# A nanobody against a Listeria Spo0E like protein

Our target is the Spo0E like sporulation regulatory protein from Listeria.

Target sequence: MISERQKLLNSIYQQLATVRTHSERYAENVSEKMLNASNKELELILGDVISYQLDYERKMENHPPRRRGDYDYR

Starting nanobody, numbered sequentially along the chain: QVQLQESGGGLVQAGGSLRLSCAASGRISDFFEMGWYRQAPGKERELVATINRNGNEDYADSVRGRFTIARDNAKNTVYLQMNSLNPEDTAVYYCNAKRFLLTVLARQNYWGQGTQVTVSS

Co-folded model of the target and the binder:
Amino acid sequence: MISERQKLLNSIYQQLATVRTHSERYAENVSEKMLNASNKELELILGDVISYQLDYERKMENHPPRRRGDYDYR
Amino acid sequence: QVQLQESGGGLVQAGGSLRLSCAASGRISDFFEMGWYRQAPGKERELVATINRNGNEDYADSVRGRFTIARDNAKNTVYLQMNSLNPEDTAVYYCNAKRFLLTVLARQNYWGQGTQVTVSS
């Protein structure tokens, strides 16, 4: 049975995989914060990463790059 | 379950100001994003402004520089200060709140009932 902590970690890593394609430094900073985070802190971190990705997507909708063969995408 | 209640809408002349409030029944510090959307008759609901837990604000281009979003965690309230209003701002304004809930491992998305803003010429 997967623990609540492991479920949180897995969810954060999935979100970070997307974020890392355009924001490597931010993703690294999140990974460092996770090392000593409580379960409550991990829950908040997951929300923050989701929010970061939403902000990125909204900016790309306003200033769309080409989305092919590069890290540029929508 | 979280309830969101908007207030502060009404009729105002062009060039005027209004301040919308959105009171939440839960702790807004648990929400990774809160924001305001609007819908004019015959149009799709559109994003107006958002504020995240870190205080990062984002605005639609049509309101940037005129509208300011703010939150007050102690009062569990998010505000939208609307200045230099014009008739194109006429719409129903909706409060929105997003959080992640571990118990269902999913994002939760809450909406208020809306408050009418009407800007006359």

Every structure and every effect on binding here is computed rather than measured.

## CDR1 and CDR3 along the helical surface

We begin with D30S+L102G+R107Q, and the predicted verdict is greatly reduced binding. In the starting nanobody, our working design for now, Asp30 in CDR1 forms a salt bridge with the target's Lys40. Over in CDR3, Leu102 rests against target Glu4 and Leu8 while its backbone hydrogen-bonds to Glu43, and the binder's Arg107 lies on target Ile50. So we have removed a charge pair and trimmed side chains that touch the target, all at once. The mutant has no reliable pose, and we cannot say which change matters most.

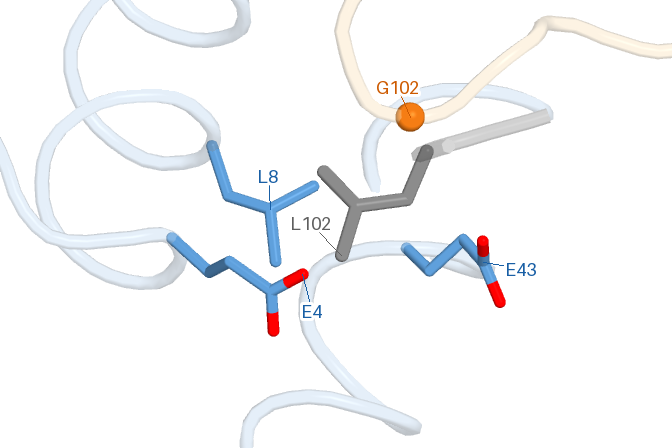
L102G, laid onto the earlier design's pose beside target Glu4, Leu8 and Glu43, with the old side chain in gray, the new in orange and the target's residues in blue. These views use one predicted model apiece and draw its polar contacts as dashes; the discussion ignores those that don't recur across predictions.

Now take F32M on its own. Judged against the working design, it confers sharply diminished predicted binding. The binder's Phe32, in CDR1, lies across Gly47, Ile50 and Ser51 of a target helix. Glycine has no side chain, so it leaves a shallow opening where a flat ring can settle. Methionine is also hydrophobic, but it is narrow and flexible, and with it the complex cannot be placed with confidence. I would infer that shape matters here as well as greasiness.

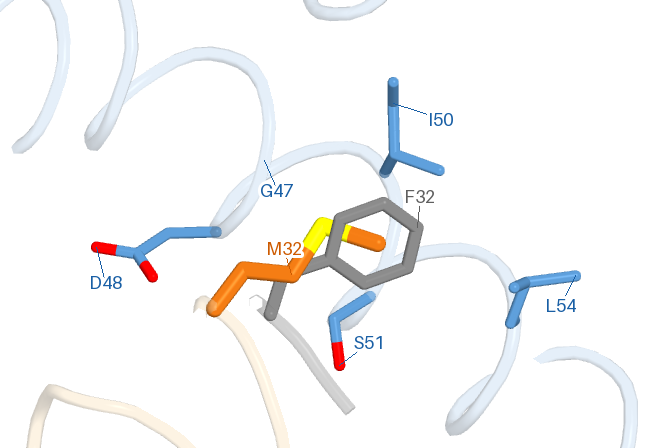
F32M, with target Gly47, Asp48, Ile50, Ser51 and Leu54.

F100L+L105Y leaves the modelled hold on the target looser than the working design's. Both positions are in CDR3, where Phe100 touches target Leu46 and Leu105 leans on target Lys7. One side chain loses its ring, and the other gains a bulky ring with a hydroxyl. Either could disturb how the loop sits, but we have no trustworthy pose to tell us.

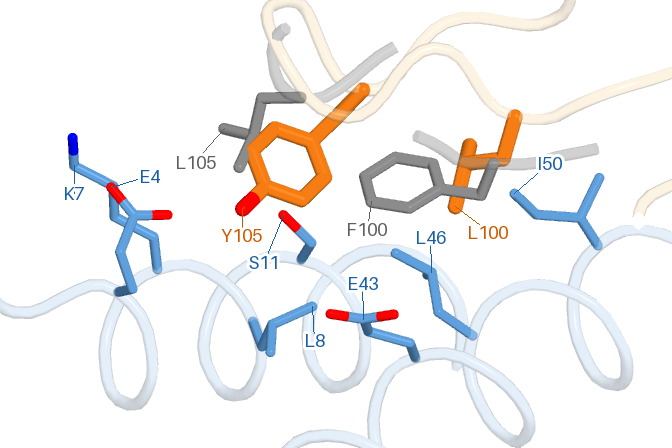
F100L+L105Y, among target residues including Lys7, Leu8, Glu43 and Leu46.

## CDR2 and the neighbouring loops

With D58N+T103S, predicted affinity probably rises above that of the working design. Watch the numbers here, because both chains have a residue 58. The binder's Asp58, in CDR2, only grazes the target's Arg58, and the new asparagine brushes target Asp55 and Lys59 instead. Position 103, in CDR3, has no lasting contact as either threonine or serine. Meanwhile the binder's Phe32 gains a backbone hydrogen bond to target Ser51. Removing an acid near target Asp55 may help, though this pair alone cannot establish that. We carry both mutations forward.

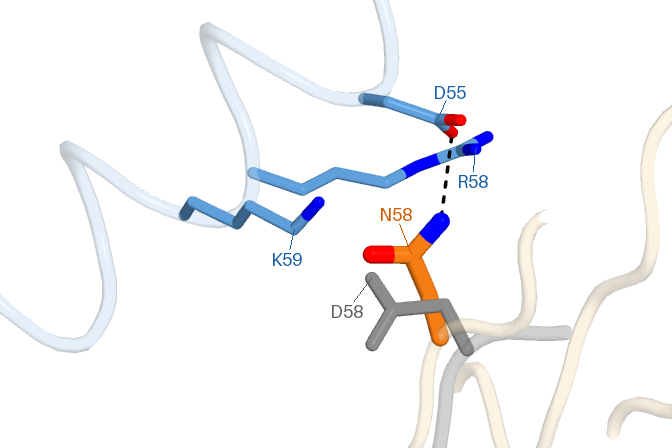
D58N, with target Asp55, Arg58 and Lys59.

For D30Y+T50E, the predicted affinity is badly compromised. Tyrosine cannot make the salt bridge that the binder's Asp30 forms with target Lys40. Thr50, in CDR2, is just within reach of target Arg58, so you might imagine a glutamate there pairing with it. But the binder's Glu33 already serves that arginine, and another acid could crowd the site. With no dependable pose, both explanations remain guesses.

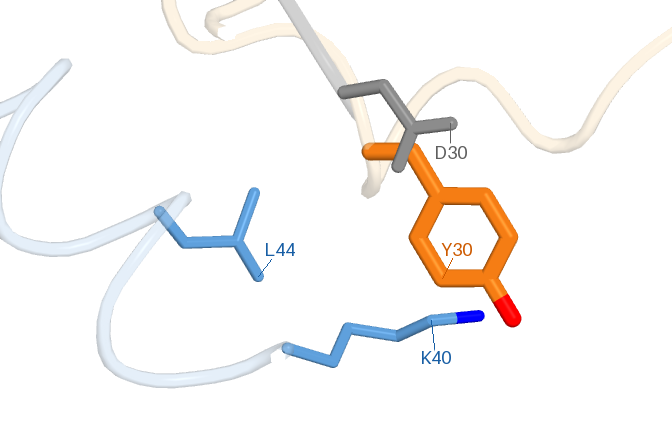
D30Y, with target Lys40 and Leu44.

The computed verdict on F32M+N58R+L102K is much weaker binding, again without a credible pose. The binder gives up the Phe32 ring, puts a positive charge at 58 near target Arg58 and Lys59, and puts another at 102, where leucine sits against target Glu4, Leu8 and Glu43. Since F32M is so damaging by itself, we learn little about the two new charges.

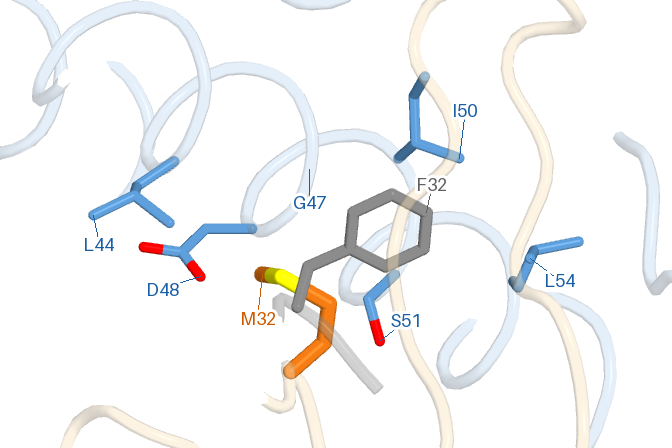
F32M, with target residues including Leu44, Gly47, Ile50 and Ser51.

Set against the working design, N52R+R107I confers diminished binding in the prediction. Asn52, in CDR2, hydrogen-bonds to target Ser51. Arginine keeps that bond and also presses against target Ser51 and Tyr52, while the binder's Ile107 takes over the contact with target Ile50. Locally, that looks fine. Elsewhere, though, the backbone hydrogen bonds from binder Phe32 to target Ser51 and from binder Leu102 to target Glu43 disappear. Perhaps the new side chains nudge the loops out of position.

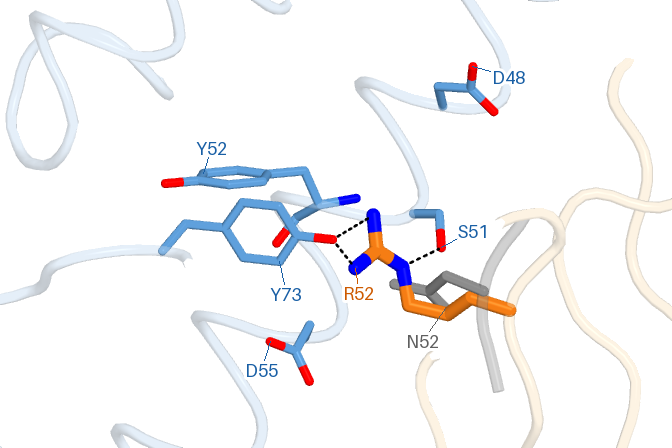
N52R, with target Asp48, Ser51, Tyr52, Asp55 and Tyr73.

## Polar contacts on either side of Phe32

L102S leaves the predicted hold tighter than the working design's. The serine in CDR3 gives up leucine's contact with target Glu4, but it still touches Leu8 and Glu43, keeps the backbone hydrogen bond to Glu43, and adds a side-chain hydrogen bond to that same glutamate. A small hydroxyl is a natural partner for a carboxylate, which is the likely reason for the gain. Ser102 joins the working design.

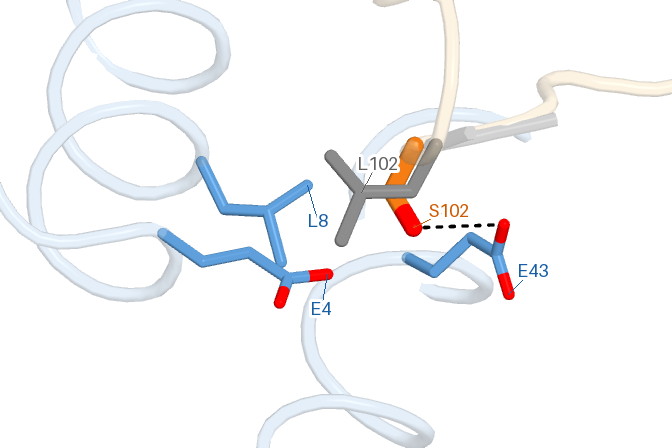
L102S, with target Glu4, Leu8 and Glu43.

The modelled affinity of F32M+R53S probably sinks far below that of the working design. Arg53, in CDR2, lays its long side chain on target Leu44 and forms a salt bridge with target Asp48. Serine is too short for the first job and lacks the charge for the second. No convincing pose emerges, but F32M could account for that unaided, so we cannot put a price on the arginine.

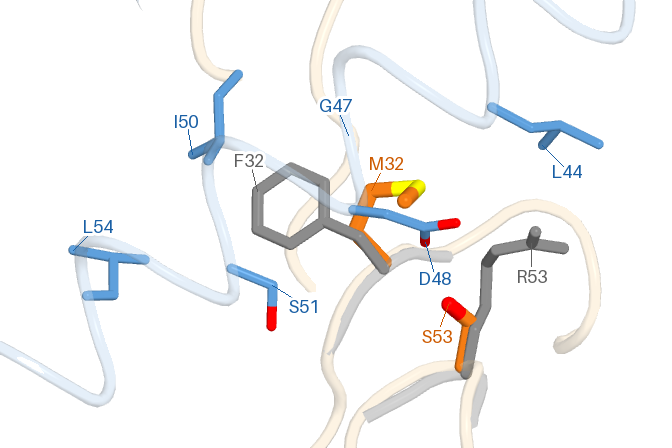
F32M+R53S, laid onto the earlier design's pose, with target residues including Leu44, Gly47, Asp48 and Ser51.

Next is N58D, whose predicted affinity is compromised. The binder's Asn58 lightly touches target Asp55, and aspartate holds no steady contact at all. This mutant restores the original residue and changes nothing else, so it suggests that D58N contributed to the earlier gain. The two side chains are almost the same shape, which points to charge: an acid may be unwelcome beside target Asp55, even with basic residues nearby.

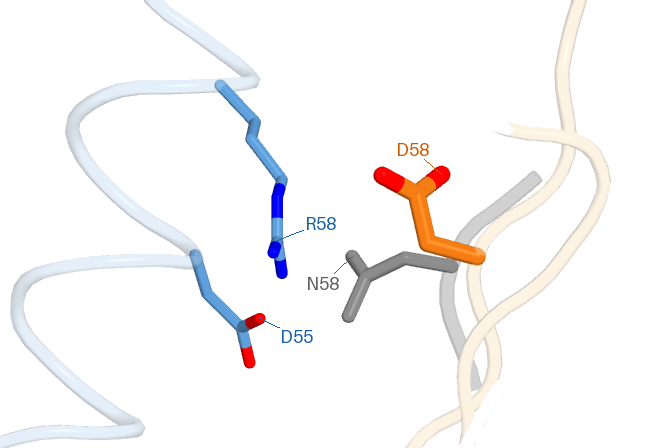
N58D, with target Asp55 and Arg58.

## The ring at 32 and the CDR3 contacts

For D30P+F32Y+L105M, the modelled verdict is severely reduced binding. Proline removes the binder's salt bridge to target Lys40 and constrains the CDR1 backbone. Tyrosine adds a hydroxyl to the ring lying over target Gly47, and methionine replaces the leucine against target Lys7. The pose is too uncertain to separate these effects.

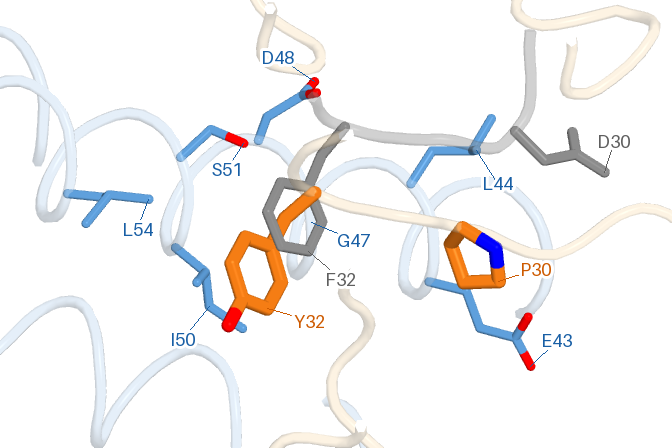
D30P+F32Y, with target residues including Leu44, Gly47, Ile50 and Ser51.

Compared with the working design, F32Y+E33D+R107M confers greatly diminished predicted binding. This time we can inspect the contacts. The binder's Tyr32 keeps those of phenylalanine, including the backbone hydrogen bond to target Ser51. Its Asp33 retains the salt bridge with target Arg58 and is no longer close to target Asp55, and its Thr50 now touches and hydrogen-bonds to that arginine. On the other side of the ledger, Met107 loses touch with target Ile50, and the binder's Arg27 comes near the similarly charged target Lys40. These shifts do not readily explain so large a drop.

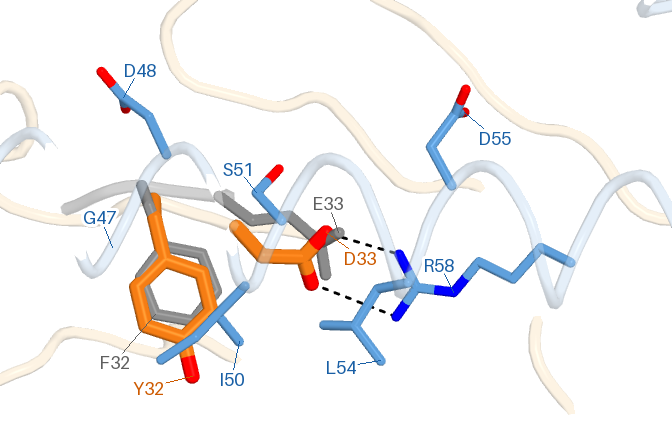
F32Y+E33D, with target residues including Gly47, Ile50, Ser51, Asp55 and Arg58.

F100I leaves the computed hold about where the working design has it. The binder's Phe100 touches target Leu46, whereas isoleucine reaches Glu43 and Ile50 too. However, the binder's Ser102 loses its backbone hydrogen bond to target Glu43, and its Arg107 comes off target Ile50. Gains and losses may simply cancel. We keep phenylalanine for now, having learned that this position seems not to require a ring.

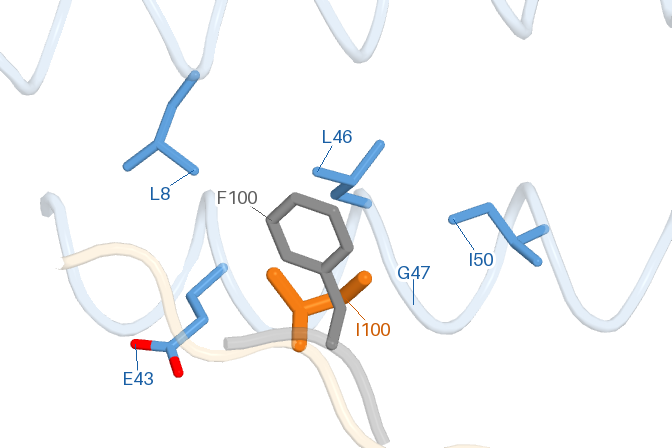
F100I, with target Leu8, Glu43, Leu46, Gly47 and Ile50.

With E57T+F100I+R107P, computed affinity probably climbs above that of the working design. Glu57 in CDR2 has no stable contact, while threonine just reaches target Asp55 and Lys59. In CDR3, Ile100 nestles against target Glu43, Leu46 and Gly47, Pro107 keeps the contact with target Ile50, and Leu105 extends to target Leu8. The binder's Glu33 is no longer near target Asp55, although its Ser102 loses both the Leu8 contact and the backbone bond to Glu43.

Because F100I alone makes little difference, the gain presumably needs at least one of its companions. Proline may stiffen the loop, and threonine removes another acid near target Asp55. All three mutations go forward.

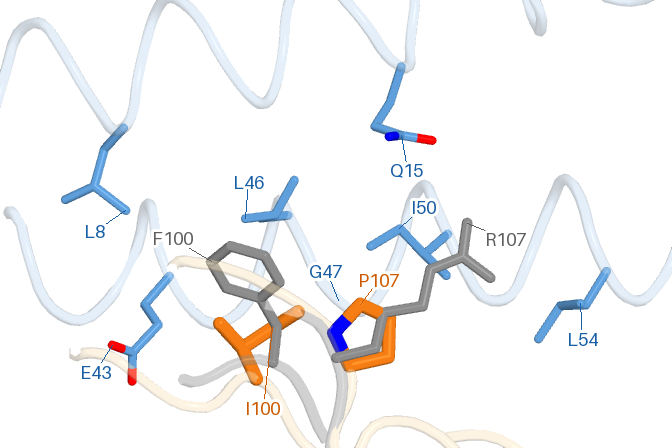
F100I+R107P, with target residues including Glu43, Leu46, Gly47 and Ile50.

For F32W, the predicted affinity is heavily compromised. Tryptophan offers a larger aromatic surface than the binder's Phe32, yet no reliable pose over target Gly47, Ile50 and Ser51 remains. Taken with methionine, this suggests a site that fits a phenyl ring closely and accepts neither a flexible chain nor a bigger ring.

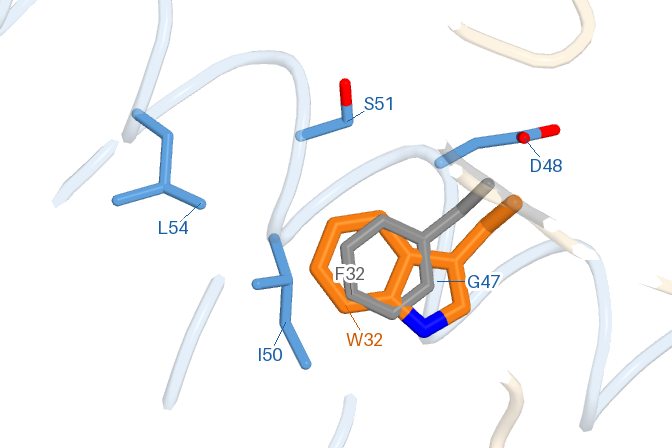
F32W, with target Gly47, Asp48, Ile50, Ser51 and Leu54.

## CDR2 beside target Asp55 and Arg58

The predicted verdict on N52D+N58I is essentially unchanged binding. At binder position 58, asparagine by now rests on target Arg58, and isoleucine spreads across Asp55, Arg58 and Lys59. The binder also gains hydrogen bonds from Glu33 to target Ser51 and from framework Tyr37 to target Arg58. But where Asn52 skims target Ser51, Asp52 brings a negative charge close to target Asp55, as Glu33 now does again. Repulsion may offset the extra contacts, and we adopt neither mutation.

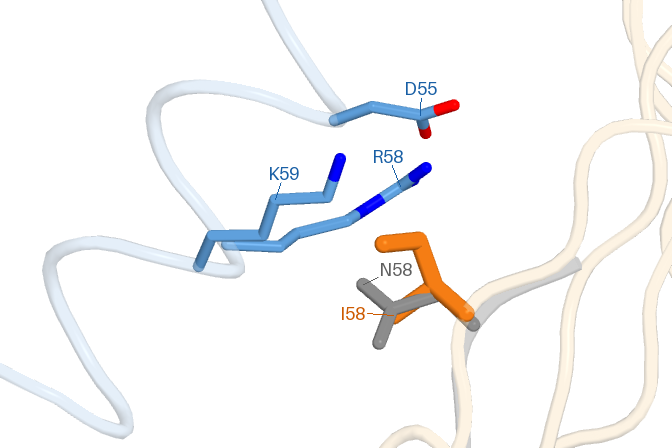
N58I, with target Asp55, Arg58 and Lys59.

## What this surface wants

The best design overall carries E57T+D58N+F100I+L102S+T103S+R107P. It is predicted to bind far better than the starting nanobody, with a confidently modelled interface.

Final sequence: QVQLQESGGGLVQAGGSLRLSCAASGRISDFFEMGWYRQAPGKERELVATINRNGNTNYADSVRGRFTIARDNAKNTVYLQMNSLNPEDTAVYYCNAKRILSSVLAPQNYWGQGTQVTVSS

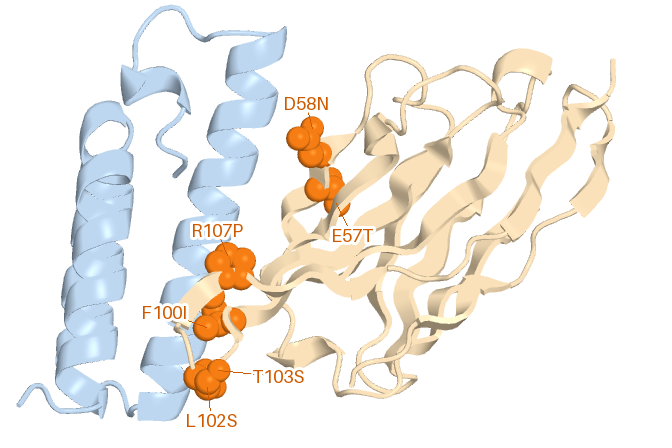
The whole final complex, with the target in pale blue, the binder in pale orange and the side chains that differ from the start as orange spheres.

So what do the predictions favor? Above all, they favor phenylalanine at binder position 32, over target Gly47, Ile50 and Ser51. Methionine and tryptophan each cost a great deal there, and tyrosine appears only in combinations that fare poorly.

In CDR3, they favor a small hydrogen-bonding side chain at 102, facing target Glu43. Nonpolar contacts surround it, with Ile100 on target Glu43, Leu46 and Gly47, Leu105 on Lys7 and Leu8, and Pro107 on Ile50, although none of these is shown to help by itself.

The modelled interface also keeps salt bridges from binder Arg53 to target Asp48 and from binder Glu33 to target Arg58. The binder's framework Leu47 rests on that arginine too, its Lys98 lies on target Leu54, and its Asn56 hydrogen-bonds to target Asp55. Asp30 is retained, but its salt bridge is absent from the final pose, and it is never changed alone, so its value stays open.

Around target Asp55, the predictions favor neutral CDR2 side chains, most clearly asparagine over aspartate at binder position 58. They advise against putting acids there, against altering the ring at 32, and against assuming that more contacts will mean tighter predicted binding.